# Side-chain edits in a nanobody against a STAS/SEC14 protein

The target is a STAS/SEC14 domain-containing protein from Archangiaceae.

Target sequence: MEDALWPLLTVRFGAGLSGETFDAYLDWRTEWLQRCEPHVSIIDARAVPIRVAPYRQRYIDWLREHECALREWMIGSAYVLNSPEGHMLASLIRHGASLHTPFVVTPTLPDAARWAAEQFQERGLGEAARRVRAHYALPTS

Starting nanobody, numbered sequentially along the chain: QLQLVESGGGLVQAGGSMRLSCAASRNIANMYVGWHRQAPGKQRELVAKILIERTTYADSVKGRFTISRDNTKNTVYLQMNSLKVEDTAVYYCAAYRYSRGEEYWGQGTQVTVSS

Modelled complex:
Amino acid sequence: MEDALWPLLTVRFGAGLSGETFDAYLDWRTEWLQRCEPHVSIIDARAVPIRVAPYRQRYIDWLREHECALREWMIGSAYVLNSPEGHMLASLIRHGASLHTPFVVTPTLPDAARWAAEQFQERGLGEAARRVRAHYALPTS
Amino acid sequence: QLQLVESGGGLVQAGGSMRLSCAASRNIANMYVGWHRQAPGKQRELVAKILIERTTYADSVKGRFTISRDNTKNTVYLQMNSLKVEDTAVYYCAAYRYSRGEEYWGQGTQVTVSS
């Protein structure tokens, strides 16, 4: 769970994801959401096995519970996934939560970061975009 | 239900050290846990909080206070060094499950720093 590039939030889930670590993620995510500030989320789930269906429903429930706040403060979300099973999971989450904010699936973390910087730029958050591009060594153009 | 019990408060001279403990009735390893304080006539303020290994401190205590935990004992600590008279307050332990809107508070422990 990384917030050093706020308003960018980044989480990378490992293969050892547990119910306890997922609850900690949701608490961290909720605490940032409660600050009522525009932001982008990156979720790297490439290492998460498809068998984590219970975490999927818990995440969908959380998204629905916080729908009004997410619509107001979350500029968008990017999922880092590089398998057909991962793309199916992302589709199930989007449909199940009825997300209305920008949503992308990218194969790599730098691709997600590029998209996030573009979202920041479009919303007049140029300093956030610059910091993200610098951190990930992305083209400035 | 989660119960939190603070201990370790008392009287200490300025420049001294003290460690507060917050014992939980069940596992808190995956929860936000924070220390708050309330001085007489003032609003309660966050002093320090911890989630997993992530720590946050109020500017007034940075470099002097350290939050830590022992998950085998369901206990969170606040090590307070270089204490100042301004640190005099009732110190409260709190645990949060933000994702469910849950908050749990201890009864508080008095810390008095004399000059």

All structures and binding outcomes here come from computation rather than measurement.

## 1. Tyr98Leu

Is Tyr98Leu likely to improve, impair or maintain binding? It is predicted to impair it severely. In the binder's CDR3 loop, Tyr98 rests against target Asp27, Thr30 and Glu31, and its backbone hydrogen-bonds to Asp27. Leucine yields no reliable pose, perhaps because it cannot cover that stretch of helix as a broad ring does.

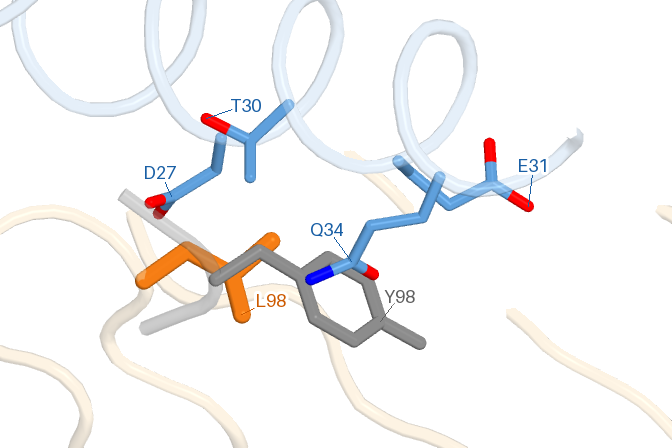
Tyr98Leu overlaid on the earlier pose, with the old side chain gray, the new one orange, and target Asp27, Thr30, Glu31 and Gln34 blue. Dashes in these pictures mark polar contacts in a single prediction; only those that persist from model to model count as bonds in the text.

## 2. Tyr32Asn

Does Tyr32Asn count as a gain in binding? No, it brings a large predicted loss. Tyr32, in CDR1, lies against target Asp27 and Glu31 and hydrogen-bonds to the latter. Asparagine is polar too, but much shorter, and the design cannot be placed with confidence.

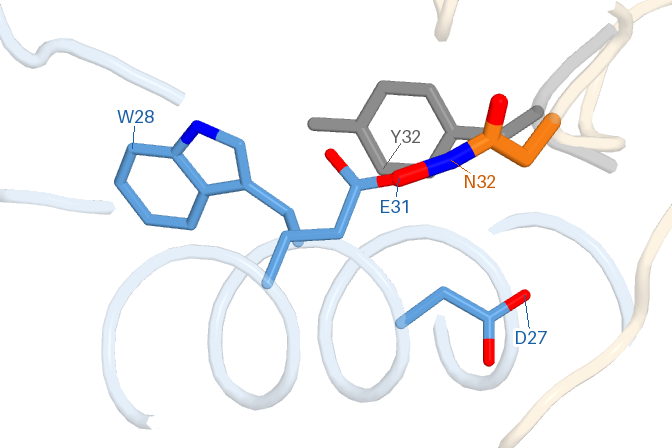
Tyr32Asn beside target Asp27, Trp28 and Glu31.

## 3. Ser99Asn

How does Ser99Asn fare against the starting design? It is predicted to fare worse. Ser99, in CDR3, touches target Leu26 and hydrogen-bonds to target Asp27 through both backbone and side chain. Asparagine could form similar bonds in principle, but its pose is too uncertain to explain the loss.

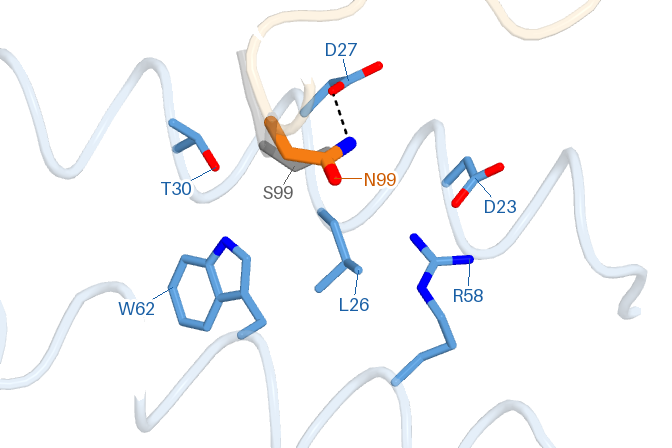
Ser99Asn near target Asp23, Leu26 and Asp27.

## 4. Ser99His

Does Ser99His compromise binding? No, it is a predicted improvement. Histidine keeps the contact with target Leu26 and both hydrogen bonds to Asp27, while its packing shifts from Asp27 to target Asp23, where it adds a hydrogen bond. Bridging two carboxylates plausibly explains the gain. This becomes the working design.

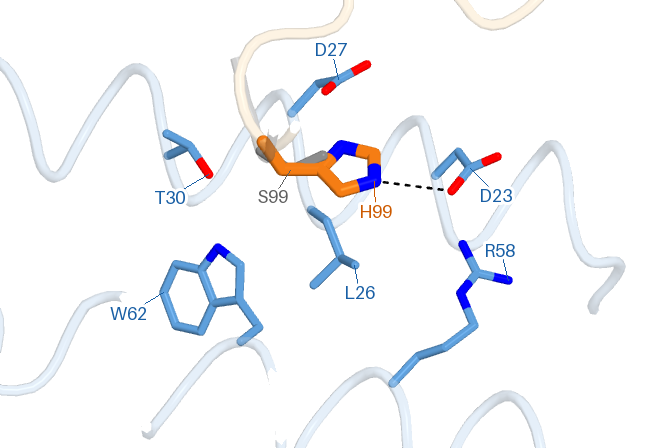
Ser99His near target Asp23, Leu26 and Asp27.

## 5. Tyr32Ile

Does Tyr32Ile improve or worsen binding? It worsens predicted binding considerably. In the working design, Tyr32 spans target Asp27, Trp28 and Glu31, whereas isoleucine reaches only Asp27. With both a polar and a hydrophobic replacement losing, the ring's reach seems to be what matters.

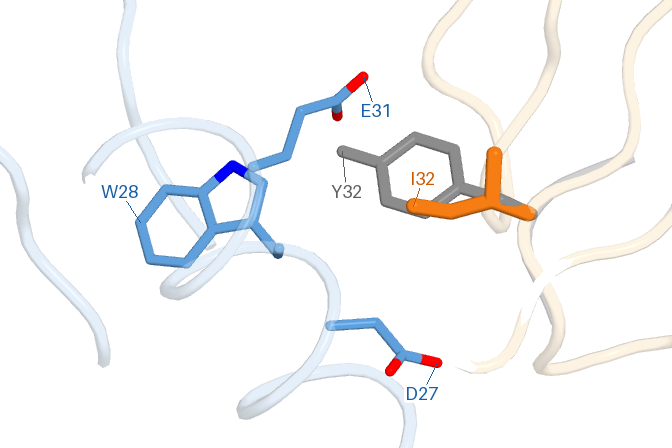
Tyr32Ile beside target Asp27, Trp28 and Glu31.

## 6. Thr56Ile

What is Thr56Ile likely to do to binding? It is predicted to improve it. Thr56, in CDR2, has no lasting contact with the target, and isoleucine only grazes target Arg35. Meanwhile, binder Arg54 loses its hydrogen bond to the backbone of target Met1. These contacts do not explain the gain, but the edit joins the working design.

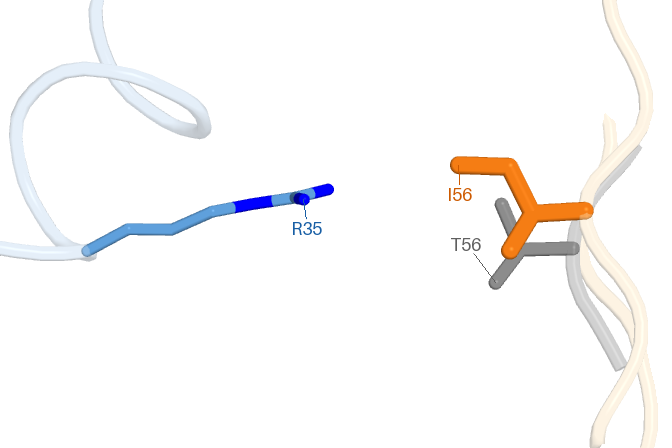
Thr56Ile beside target Arg35.

## 7. His99Thr

Should His99Thr be considered a gain in binding? No, predicted binding drops. Threonine retains the packing on target Leu26 and the backbone bond to target Asp27, but loses the side-chain bonds to Asp23 and Asp27, probably because it is too short to bridge them. New contacts from binder Ile56 and Tyr98 to target Glu31 do not compensate.

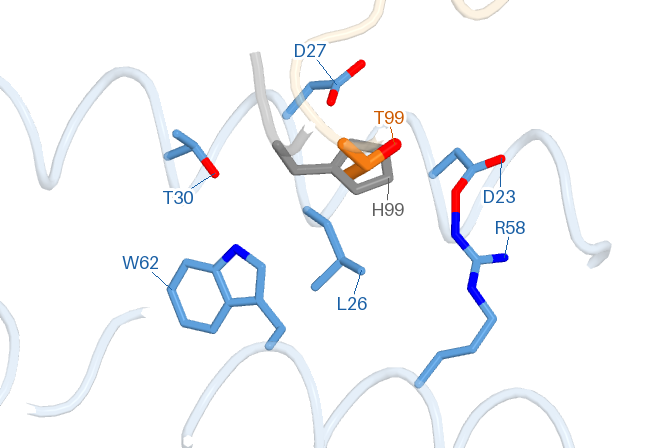
His99Thr near target Asp23, Leu26 and Asp27.

## 8. Leu51Trp

How does Leu51Trp compare with the working design? It is predicted to fare far worse. Leu51, in CDR2, sits on a hydrophobic patch formed by target Met1, Ala24 and Trp28. Tryptophan gives no dependable pose, and its double ring may be too bulky for the space.

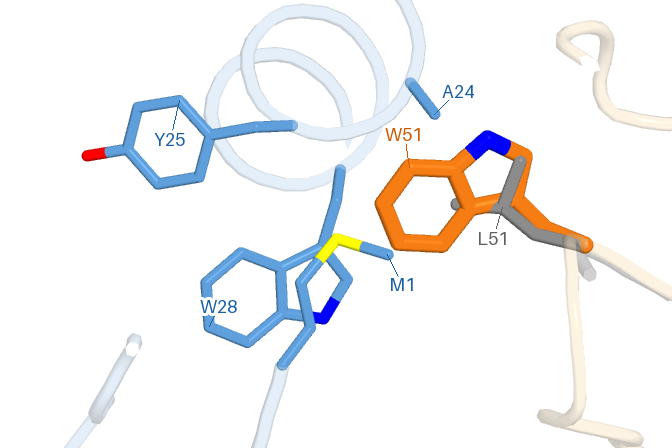
Leu51Trp overlaid on the earlier pose, with target Met1, Ala24, Tyr25 and Trp28.

## 9. Leu51Ile

Does Leu51Ile compromise binding? Yes, the computed loss is large. Isoleucine keeps target Ala24 but misses Met1 and Trp28. Elsewhere, binder Ile52 gains contact with Ala24, and binder Arg100 loses a salt bridge to target Asp23. Leucine and isoleucine are the same size, so branching closer to the backbone is a likely culprit.

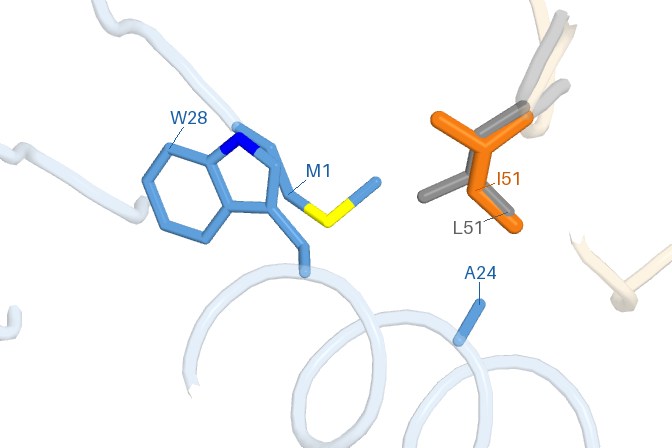
Leu51Ile beside target Met1, Ala24 and Trp28.

## 10. Leu51Thr

Does Leu51Thr help or hurt binding? It is predicted to hurt badly, and no trustworthy pose emerges. Threonine branches like isoleucine and is also shorter and more polar, which probably suits the patch of target Met1, Ala24 and Trp28 poorly.

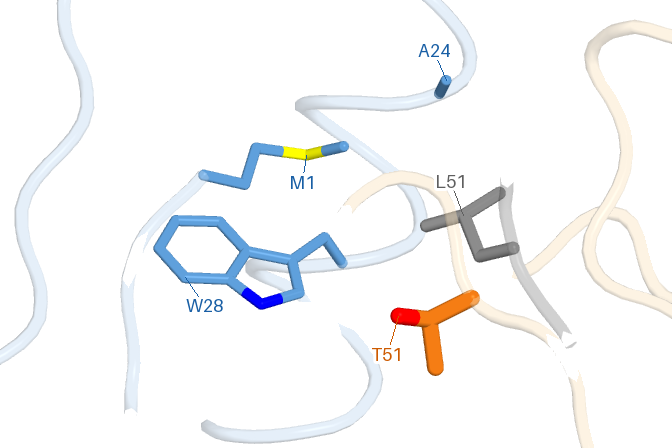
Leu51Thr overlaid on the earlier pose, with target Met1, Ala24 and Trp28.

## 11. Ile52Tyr

Would Ile52Tyr strengthen, weaken or preserve binding? It is expected to strengthen it. Ile52, in CDR2, only brushes target Met1 and Ala24, while tyrosine packs against both, suggesting that the ring fills spare room.

Nearby, binder Lys49 gains packing on target Glu31 and binder Arg54 regains its bond to the Met1 backbone, though binder Leu51 loses contact with target Trp28. The edit joins Ser99His and Thr56Ile in the working design.

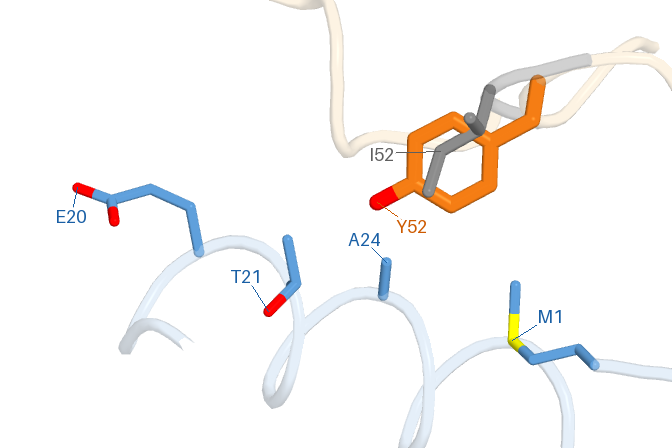
Ile52Tyr beside target Met1, Glu20, Thr21 and Ala24.

## 12. Leu51Val

Is Leu51Val a gain-of-binding edit? No, predicted binding falls steeply. Leu51 now packs only against target Met1, yet valine leaves the design without a convincing pose. Like isoleucine and threonine, it branches next to the backbone, and it may lack the necessary reach. A residue with few contacts can still be hard to replace.

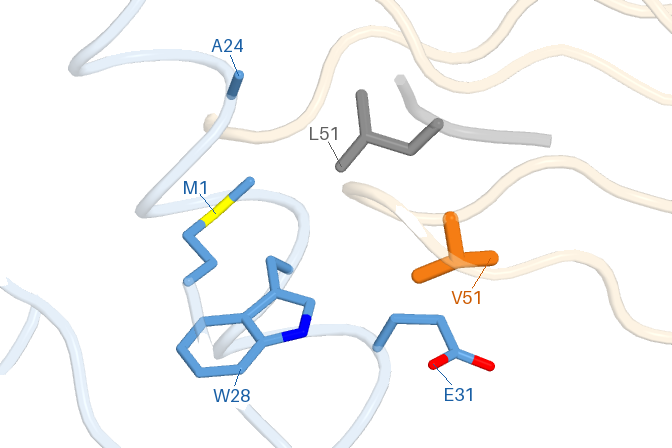
Leu51Val overlaid on the earlier pose, with target Met1, Ala24, Trp28 and Glu31.

## 13. Leu51Tyr

How does Leu51Tyr fare against the working design? Far worse, by prediction. Tyrosine trades target Met1 for Ala24, packing against it and hydrogen-bonding to its backbone. Binder His99 gains packing on target Asp27, but binder Asn30, Lys49 and Tyr52 lose theirs on target Glu20, Glu31 and Ala24, respectively. The larger ring appears to fit at the expense of other contacts.

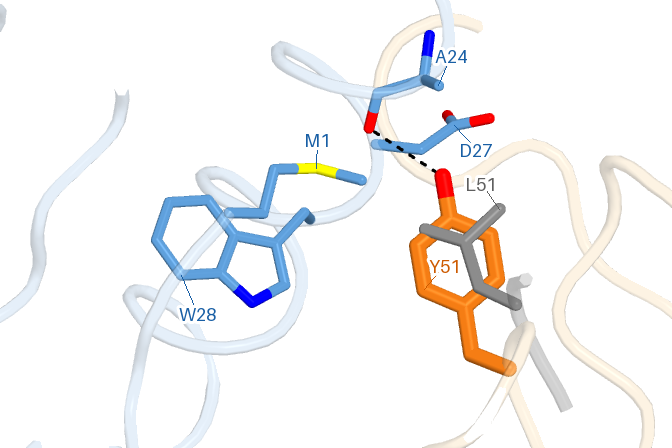
Leu51Tyr beside target Met1, Ala24, Asp27 and Trp28.

## 14. His99Thr

With Tyr52 now in the binder, does His99Thr compromise binding? Yes, modelled binding weakens again. The side-chain hydrogen bonds to target Asp23 and Asp27 disappear as before. Binder Leu51 regains target Ala24 and Trp28, and binder Ile56 meets target Glu31, but this packing apparently cannot replace the histidine bridge.

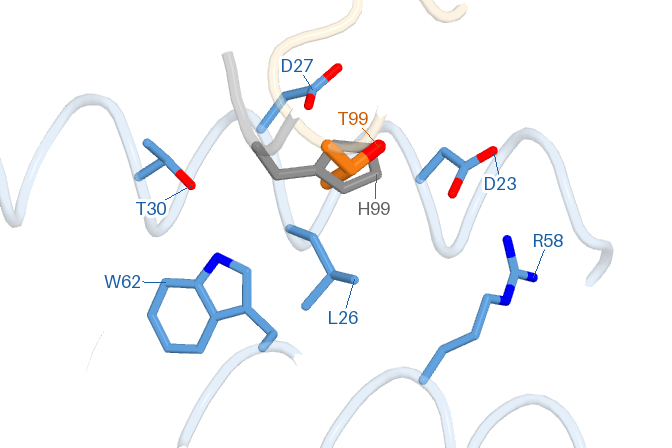
His99Thr with target Asp23, Leu26 and Asp27.

## 15. Arg100His

Does Arg100His improve or worsen binding to the target? It is predicted to worsen it sharply. Arg100, in CDR3, sits near the similarly charged target Arg58 but forms a salt bridge with target Asp23. Histidine, shorter and mostly neutral, gives no reliable pose. The salt bridge may be worth more than any relief from repulsion.

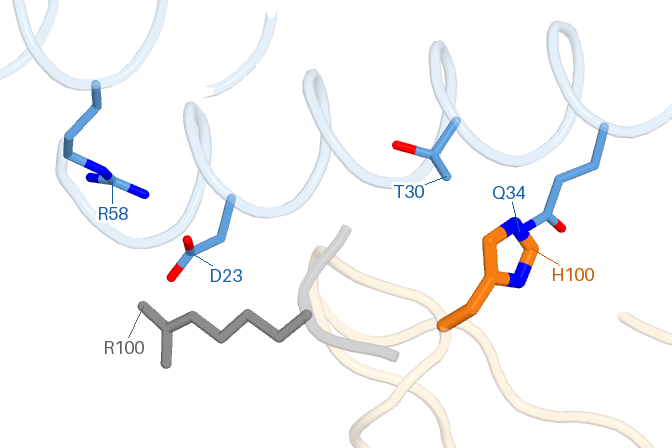
Arg100His overlaid on the earlier pose, with target Asp23, Thr30, Gln34 and Arg58.

## 16. His99Gln

Is His99Gln likely to improve, impair or maintain binding? It is predicted to impair it greatly. Glutamine preserves most of histidine's contacts but lacks the hydrogen bond to target Asp23, and binder Arg97 stops packing on target Asp27.

On the other hand, binder Leu51 and Ile56 gain packing, and binder Arg100 no longer lies close to target Arg58. The missing bond may contribute, but the contacts do not explain the size of the loss.

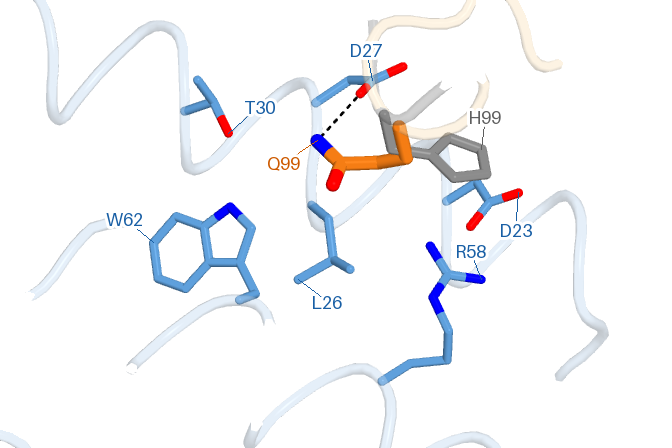
His99Gln with the old binder overlaid on the new pose, near target Asp23, Leu26 and Asp27.

## What this target wants from a binder

The best design carries Ile52Tyr, Thr56Ile and Ser99His. It is predicted to bind far better than the start, with a confidently modelled interface.

Final sequence: QLQLVESGGGLVQAGGSMRLSCAASRNIANMYVGWHRQAPGKQRELVAKILYERTIYADSVKGRFTISRDNTKNTVYLQMNSLKVEDTAVYYCAAYRYHRGEEYWGQGTQVTVSS

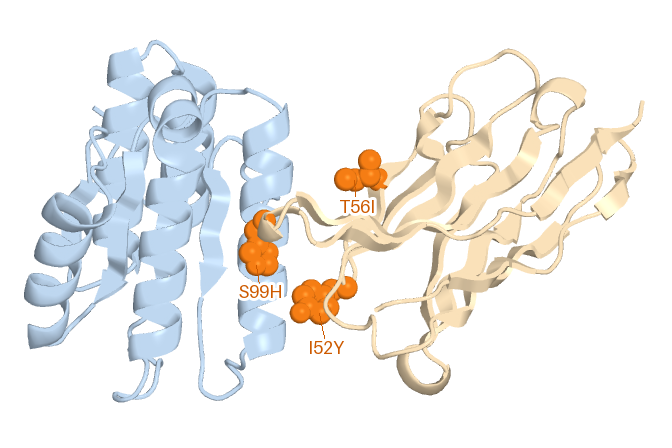
The final complex, with the target pale blue, the binder pale orange and the side chains that differ from the start as orange spheres.

The predictions favor a binder that meets the target's acidic helix with positive charges and hydrogen bonds. Binder Arg97 pairs with target Asp23 and Asp27, Arg100 with target Asp23, and Lys49 with target Glu31, while Arg54 reaches target Asp3 in a loop. At binder position 99, histidine does best of the residues tried, probably because it bonds to both Asp23 and Asp27.

For packing, they favor tyrosine at binder positions 32 and 98 along the helix, and at 52 against target Met1 and Ala24. Position 51 prefers leucine to every alternative tried, and position 56 prefers isoleucine to threonine for unclear reasons.

The predictions argue against removing the rings at binder positions 32 and 98, giving up the charge at 100, or putting an aromatic or beta-branched side chain at 51.